Client: How does a binder grip a site where nonpolar helical surface lies among acidic side chains? The target is a LysR family transcriptional regulator from Mailhella, possibly just one domain of it, and the binder is a nanobody.

Target: MKIPVKVRYRLWLECENEYVFGNGVAALLLGVEELGSLKKAAESLDMPYRGAWGRIHKAEKALGIALLDRPSDRQKGVTLTEDGRRLLEFFQRVDGQCGDHLARCLEEENPEYFEIDGIGH

Starting nanobody: QVQLVESGGGSVQAGGSLRLSCAASGTTFGLRVMGWFRQAPGKEREGVAALYSGYGLTYYADSVKGRFTVSLDNAKNTVYLQMNSLKPEDTALYYCAANRRNRKPSKGEVDGFYWGQGTQVTVSA

Predicted structure:
Amino acid sequence: MKIPVKVRYRLWLECENEYVFGNGVAALLLGVEELGSLKKAAESLDMPYRGAWGRIHKAEKALGIALLDRPSDRQKGVTLTEDGRRLLEFFQRVDGQCGDHLARCLEEENPEYFEIDGIGH
Amino acid sequence: QVQLVESGGGSVQAGGSLRLSCAASGTTFGLRVMGWFRQAPGKEREGVAALYSGYGLTYYADSVKGRFTVSLDNAKNTVYLQMNSLKPEDTALYYCAANRRNRKPSKGEVDGFYWGQGTQVTVSA
């Protein structure tokens, strides 16, 4: 009988030895793009709205670029900047490729003590 | 190729519950979004709920928020839709959908989506 395990990995970006971008910020940006607002993204992630802004601001400061555009009309939701969209797309592409490749590698494995029960972040 | 097979539809009185299942098979390891659409007679297909795997993000249409819950069993490649407090307005053909991109299921969108054949849900007053 083999022990069921799930294989996990993480991808993140660093700038000058500082963590700047990972799954947390990516999820918020994806939520803005797909759900229409940062408020809806935060709600979906069970995260306080102020906390979501704090994470975005920290990433923007560390990167030295804006990730979200804040329209002057306060009733309009924020949107991704061009830089924010490009960074999100880059991260999603590389992270997706890593996950796909890990899955492929694990299909070739038959470890003695473990049954591979899944892959995740 | 990905195949999606829905089950769990049926008839129920208003206030009741149903649980839909959608089993995915084929080359499923690259799917990033799995979720549900529905189409009532004479209406366009609309997105109901979706789960963006890997990021923990979920989407719910406003009309089902608080009543419906989407979840995923990765080991079985199966997405579920738990439907509680059902209303006659929820009567529709429910379709499972999946995408290799992080795209919300939206009306009329066909790029990159795989579709099931649908399962009927009927809610009587």
């Amino acid at each position: 009988m083999k022990i069921p395990v799930k294989v996990r990995y993480r991808l993140w970006l660093e700038c000058e030895n500082e963590y700047v971008f990972g799954n947390g910020v990516a999820a918020l940006l994806l939520g803005v793009e797909e759900l229409g607002s940062l408020k809806k993204a935060a709600e979906s992630l069970d995260m306080p709205y102020r906390g979501a802004w704090g994470r975005i601001h920290k990433a923007e400061k560390a990167l030295g670029i804006a990730l979200l555009d804040r329209p002057s009309d306060r009733q309009k939701g924020v949107t991704l900047t061009e830089d924010g969209r490009r960074l999100l797309e880059f991260f999603q592409r590389v992270d997706g490729q890593c996950g796909d490749h890990l899955a492929r590698c694990l299909e070739e494995e038959n470890p003695e003590y473990f049954e591979i029960d899944g892959i995740g972040h | 190729q990905v195949q999606l097979v829905e089950s769990g539809g049926g008839s129920v009185q208003a206030g009741g519950s149903l649980r839909l299942s959608c089993a995915a098979s084929g080359t499923t390891f690259g799917l990033r979004v799995m979720g549900w659409f529905r189409q009532a007679p004479g209406k366009e297909r609309e997105g109901v709920a979706a789960l963006y795997s890997g990021y923990g993000l979920t989407y719910y249409a406003d009309s089902v928020k608080g009543r419906f819950t989407v979840s995923l069993d990765n080991a079985k490649n199966t997405v579920y839709l738990q439907m509680n407090s059902l209303k006659p307005e929820d009567t529709a053909l429910y379709y499972c959908a999946a995408n290799r991109r992080n795209r919300k299921p939206s009306k009329g969108e066909v790029d990159g989506f795989y579709w099931g054949q649908g399962t009927q849900v009927t809610v009587s007053a």

Consultant: It has to cover the nonpolar surface without stranding charges away from water. At the start, the nanobody's CDR2 lies against target A26, A27, L30, L35 and L45, while CDR1 reaches target D100 and CDR3 reaches target E34. Numbering is sequential along each chain, not by an antibody scheme. Every structure and binding effect here is computed, not measured.

Client: The first candidate combines L57K in CDR2 with N102K in CDR3. The binder's L57 rests on target L30, G31, L35 and L45, and its N102 on L30.

Consultant: The pair is predicted to be severely damaging, and no reliable binding arrangement emerges. Burying charges against leucines is a plausible cause, though either lysine could be responsible. The starting design remains the parent sequence.

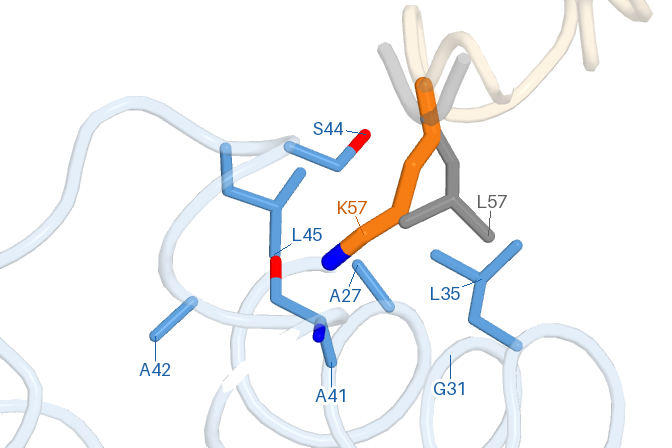
L57K laid onto the earlier pose near target L35 and L45, with the old side chain gray, the new one orange and target residues blue. The close-ups each come from a single predicted structure, whose polar contacts are dashed; some don't hold up in repeat predictions, and the text doesn't count them.

Client: What about G54L with N102Q? In CDR2, G54 only grazes target H121, while N102 touches target L30.

Consultant: Predicted affinity decreases, and the placement is uncertain. Glycine may permit a loop shape that leucine resists, but no dependable contacts are available to show it.

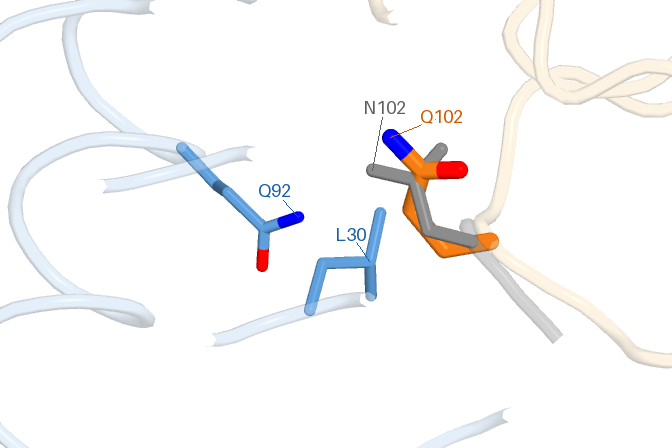
N102Q with target L30 and Q92.

Client: Suppose that glycine becomes serine, G54S, and L57Y replaces the leucine lying on the target's nonpolar patch.

Consultant: That candidate underperforms badly in silico, again without a trustworthy pose. Tyrosine may be too large or too polar for the patch, or position 54 may need glycine.

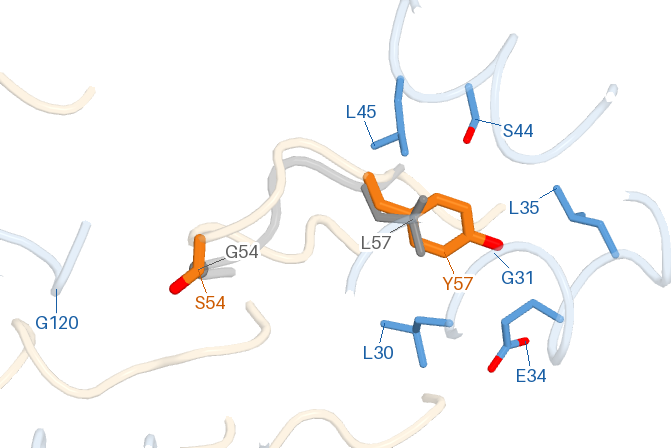
L57Y and G54S with target L30, L35, L45 and G120.

Client: Next come Y55L and T58I in CDR2. Y55 covers target A26, A27 and L30, and T58 hydrogen-bonds to target S44 through both backbone and side chain.

Consultant: They are predicted to destabilize the complex greatly, leaving its geometry unresolved. Isoleucine has no hydroxyl for S44, and leucine offers less flat surface than tyrosine, so both could contribute.

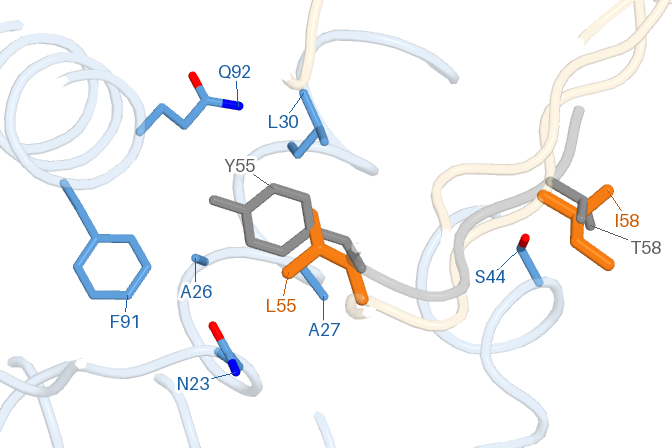
Y55L and T58I with target A26, A27, L30 and S44.

Client: And S53F with K104L? S53 in CDR2 has no lasting target contact. K104 in CDR3 hydrogen-bonds to target E34 through its backbone, and its side chain bonds to E34's backbone.

Consultant: This pair is predicted to be advantageous and becomes the parent sequence. L104 keeps only the backbone bond, and F53 makes no consistent contact, so the contacts do not explain the gain. The lysine's charge appears dispensable.

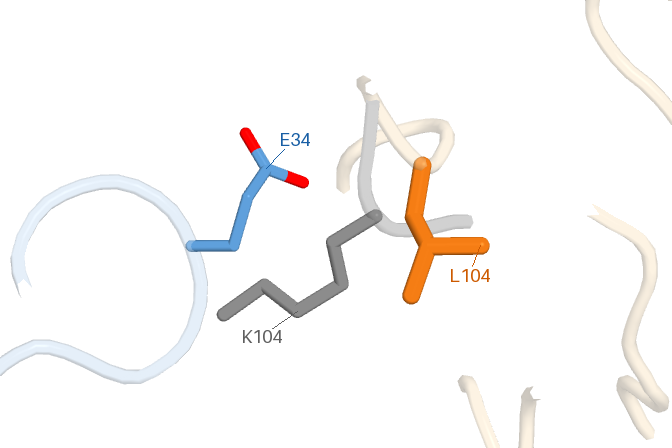
K104L with target E34.

Client: On that background, consider P105I and V110T in CDR3. Neither original residue touches the target consistently.

Consultant: Predicted affinity increases, and both substitutions join the parent sequence. The binder shifts, and I105 forms a backbone hydrogen bond to target E34, while T110 has no steady contact. In CDR1, T28 gains a bond to target G118's backbone and packs against I119, and F29 reaches target V7. The binder gives up L104's bond to E34, L57's contact with L35 and R32's salt bridge to target D100. Replacing proline frees a backbone NH, which may favor the new arrangement, but T110 could contribute too.

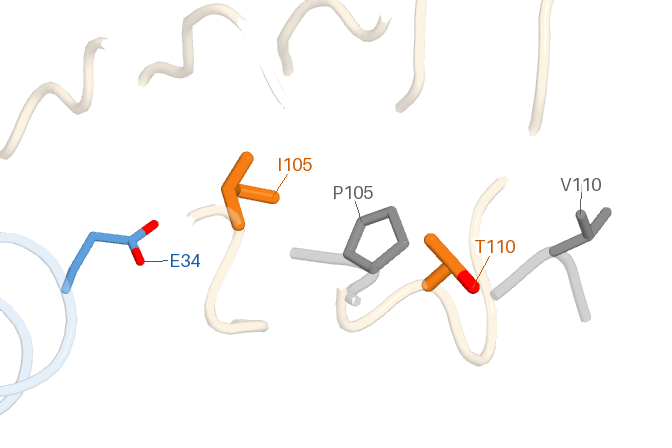
P105I and V110T with target E34, the old binder laid onto the new pose.

Client: What happens with F29S and L57F? F29 now sits among target V7, Y9, G99, L102, A103 and H121, and L57 lies on L30, G31 and L45.

Consultant: The combination is predicted to be harmful, so the parent sequence stands. S29 merely brushes target A103 and G118. F57 retains the leucine's contacts and adds E34 and S44, which suggests that emptying the nonpolar pocket around position 29 is the greater cost.

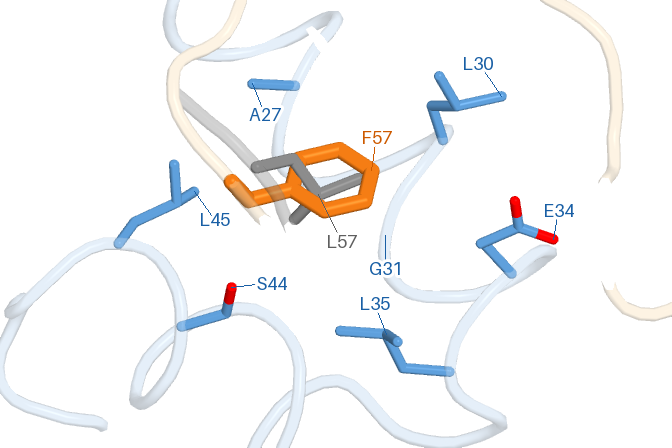
L57F with target L30, G31, E34, S44 and L45.

Client: Take R32F and R103L. In CDR1, R32 forms a salt bridge with target D95 and hydrogen-bonds to Y9, H121 and D95's backbone. R103 in CDR3 hardly meets target E34.

Consultant: Predicted affinity decreases sharply. F32 only skims target L30 and Q92, and L103 remains peripheral. New backbone bonds from F29 to target G120 and H121 do not compensate. Probably the aromatic ring cannot replace arginine's polar network.

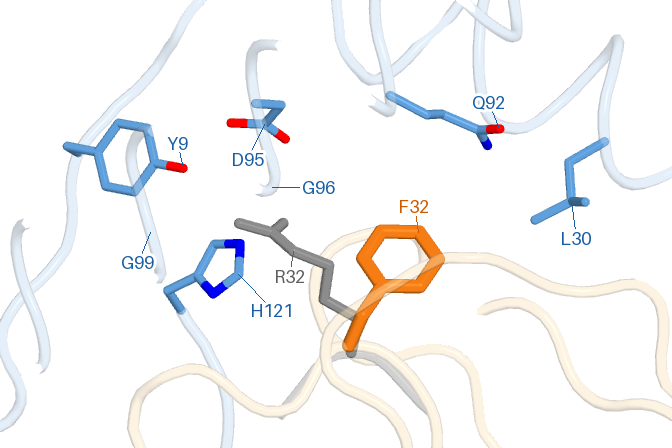
R32F with target Y9, D95 and H121.

Client: How about L31A with Y55E? L31 in CDR1 leans on target I119, and Y55 spans target N23, A26, A27 and L30.

Consultant: This candidate underperforms in silico. A31 lets go of I119, E55 keeps only A27 and L30, and F29 loses target V7 and L102. The binder's K107 gains a salt bridge to target E33, but the loss of nonpolar packing seems to outweigh it.

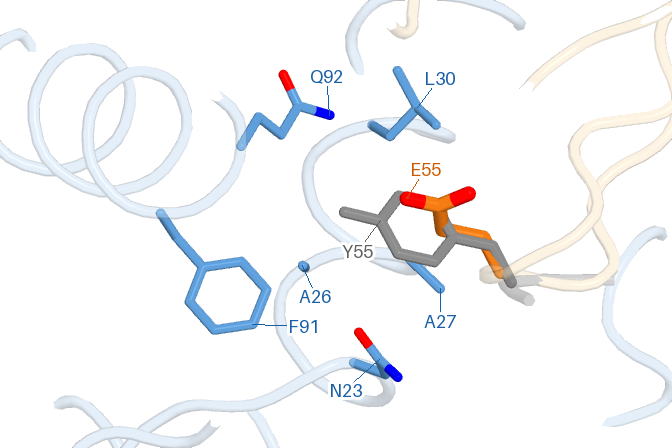
Y55E with target N23, A26, A27 and L30.

Client: Then Y52R with N102L. Y52 in CDR2 packs against target L30 and E34 and hydrogen-bonds to E34. N102 touches L30 and hydrogen-bonds to target Q92.

Consultant: These are predicted to be very damaging. R52 makes a salt bridge with E34 but abandons L30, and L102 keeps its packing without the Q92 bond. T58 also loses its backbone bond to target S44. Charge pairing may be a poor trade for a ring that both packs and bonds.

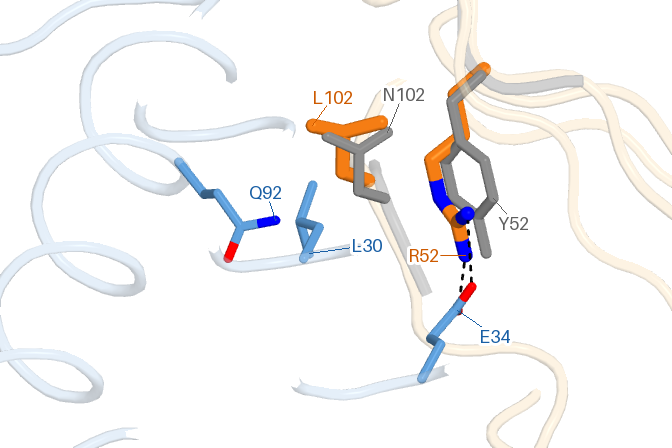
N102L and Y52R with target L30, E34 and Q92.

Client: What of Y55D and G56Y? Y55 covers the target surface from N23 to L30, and G56 lightly touches target S44 and L45.

Consultant: A large destabilization of the complex is predicted. D55 holds only A27, and Y56 scarcely reaches S44, so the ring apparently cannot do the same job from the neighboring position. The binder's R100 also loses its salt bridge to target D100.

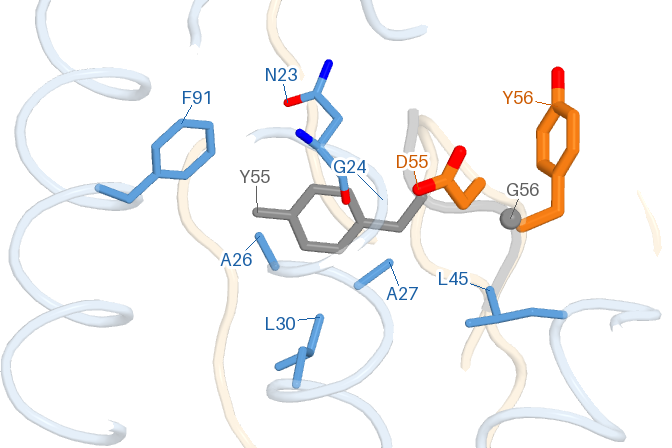
Y55D and G56Y with target A26, A27, L30 and L45.

Client: Another candidate has Y55W and L57Y, at the residues flanking target L30, with Y55 also on A26 and A27 and L57 on G31 and L45.

Consultant: It underperforms by a wide margin in silico, and no credible pose results. Enlarging both side chains may overcrowd the helix, although that cannot be confirmed without contacts.

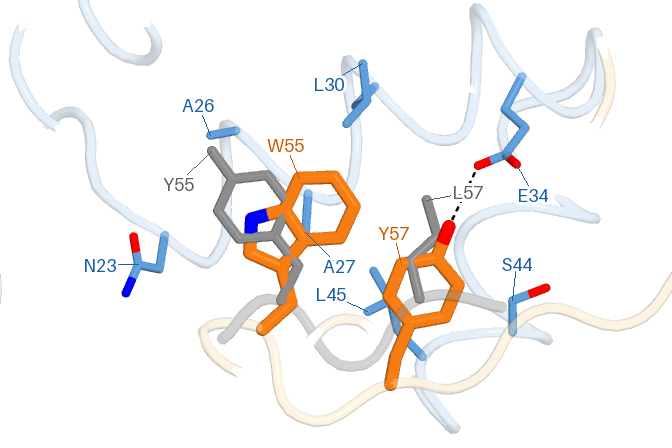
Y55W and L57Y with target A26, A27, L30 and L45.

Client: Consider G56I with R101K. G56 sits at the edge of target S44 and L45. R101 in CDR3 packs on target G96, bonds to its backbone and forms a salt bridge with target D100.

Consultant: The pair is predicted to be highly harmful. I56 stays marginal, K101 has no lasting contact, and the binder's R100 loses target D100 as well. Arginine's broad guanidinium group may bridge G96 and D100 in a way lysine cannot, though losing the flexible glycine could also matter.

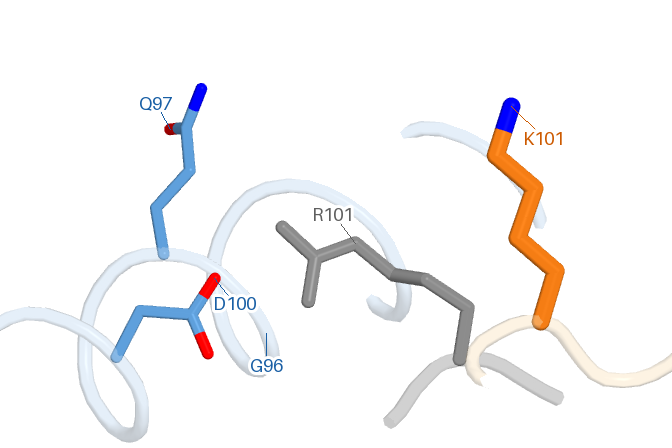
R101K with target G96, Q97 and D100.

Client: And R32K with N102Y? R32 engages target Y9, D95 and H121, while N102 touches target L30 and bonds to Q92.

Consultant: They are predicted to be tolerated, with essentially no change, and the parent sequence is retained. K32 keeps the D95 salt bridge and Y9 bond but loses H121. Y102 packs against L30 and Q92, and the binder's Y55 now supplies a hydrogen bond to Q92. The positive charge at position 32 may preserve what matters most.

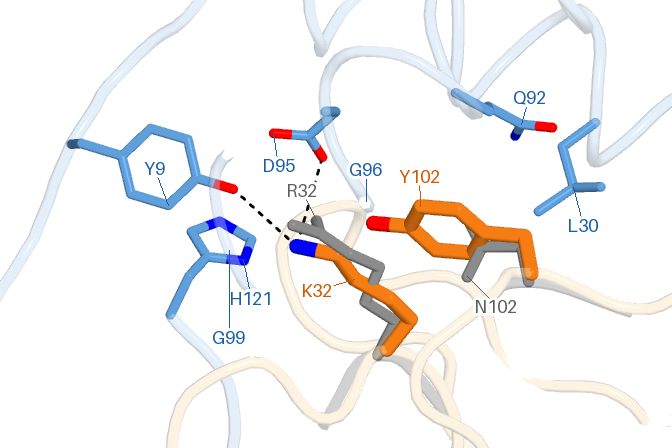
R32K and N102Y with target Y9, L30, Q92 and D95.

Client: What about Y52E with I105V? Y52 lies on target L30, and both its side chain and I105's backbone hydrogen-bond to target E34.

Consultant: Predicted affinity decreases steeply. The binder shifts, E52 retains only L30, and V105 makes little contact with E34. T28 loses target G118 and I119, although R103 gains a salt bridge to E34. Repulsion between the binder's E52 and the target's E34 is a likely factor, but the valine's role is not separable.

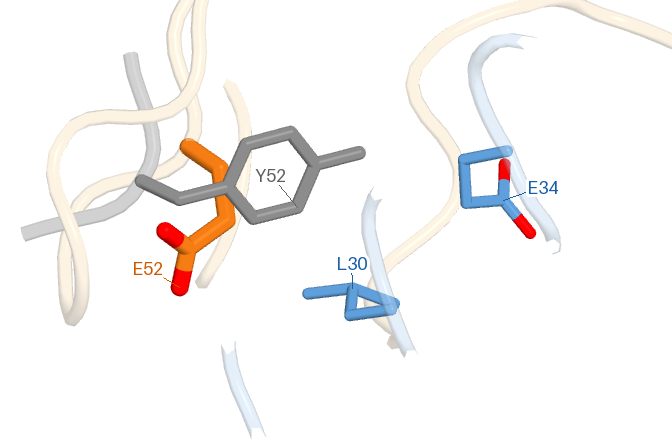
Y52E with target L30 and E34.

Client: Now R100G and L104A. The binder's R100 pairs with target D100, and L104 rests against target E33 and E34.

Consultant: These are predicted to destabilize the complex. G100 just grazes target G96, A104 keeps only E34, and some CDR1 contacts disappear. Trimming both side chains probably costs charge pairing and packing together.

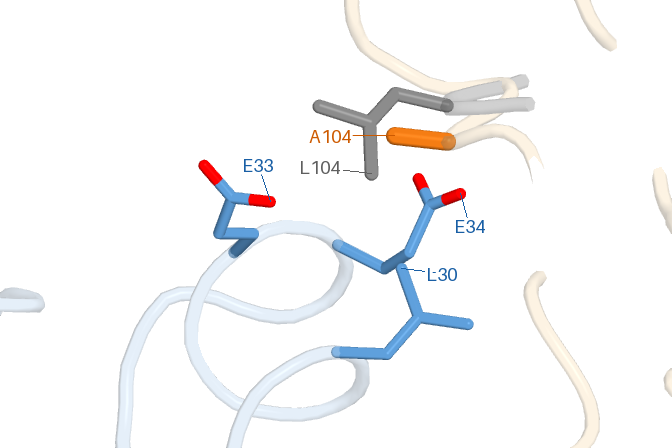
L104A with target L30, E33 and E34.

Client: How do R32Y and Y55A fare? R32 ties into target Y9, D95 and H121, and Y55 covers N23, A26, A27 and L30.

Consultant: They are predicted to be strongly damaging. Y32 has no stable contact, A55 leaves its patch and only brushes target D100 and R104, and F29 loses target V7, L102 and H121. Removing a charged anchor and a packing ring together plausibly unseats the binder.

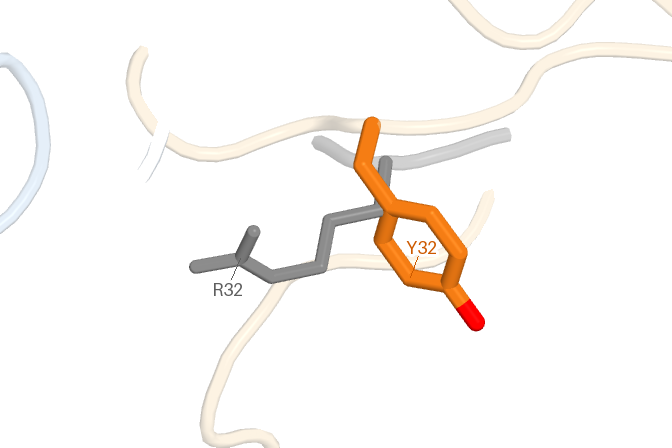
R32Y, with the old binder laid onto the new pose and no target residue near enough to draw.

Client: Which design comes out best overall?

Consultant: The one carrying S53F, K104L, P105I and V110T. It greatly outperforms the start in silico, with a confidently modelled interface in which F53 packs against target I119.

Final nanobody: QVQLVESGGGSVQAGGSLRLSCAASGTTFGLRVMGWFRQAPGKEREGVAALYFGYGLTYYADSVKGRFTVSLDNAKNTVYLQMNSLKPEDTALYYCAANRRNRLISKGETDGFYWGQGTQVTVSA

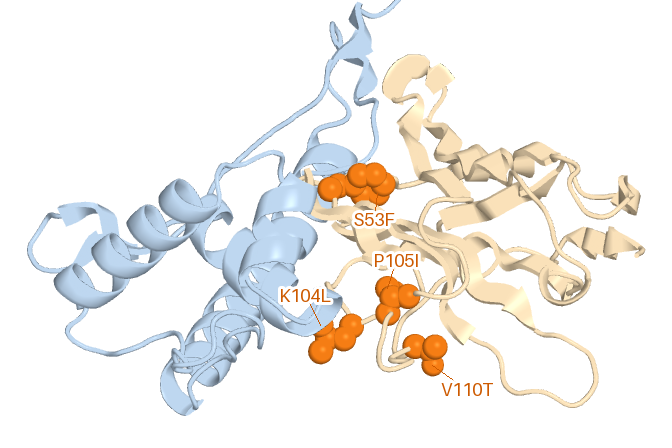
The whole final complex, with the target pale blue, the binder pale orange and side chains that differ from the start as orange spheres.

Client: So what does this target want from a binder?

Consultant: Substitutions came in pairs, so individual preferences are inferences. The predictions favor nonpolar packing beside well-placed charges. Binder F29 fills the pocket around target V7, Y9 and L102, while L31 and F53 cover target I119. Tyrosines at 52 and 55 and leucine at 57 cover the helix around target L30, with Y52 bonding to E34 and T58 to S44.

For the target's acids, the predictions favor arginine or lysine at binder position 32 for D95, arginines at 100 and 101 for D100, and leucine at 104 against E33 and E34, followed by isoleucine with its backbone bond to E34. They disfavor charges at 52, 55 and 57, aromatics at 32, replacing the glycines at 54 and 56, and shrinking the side chains that cover nonpolar surface.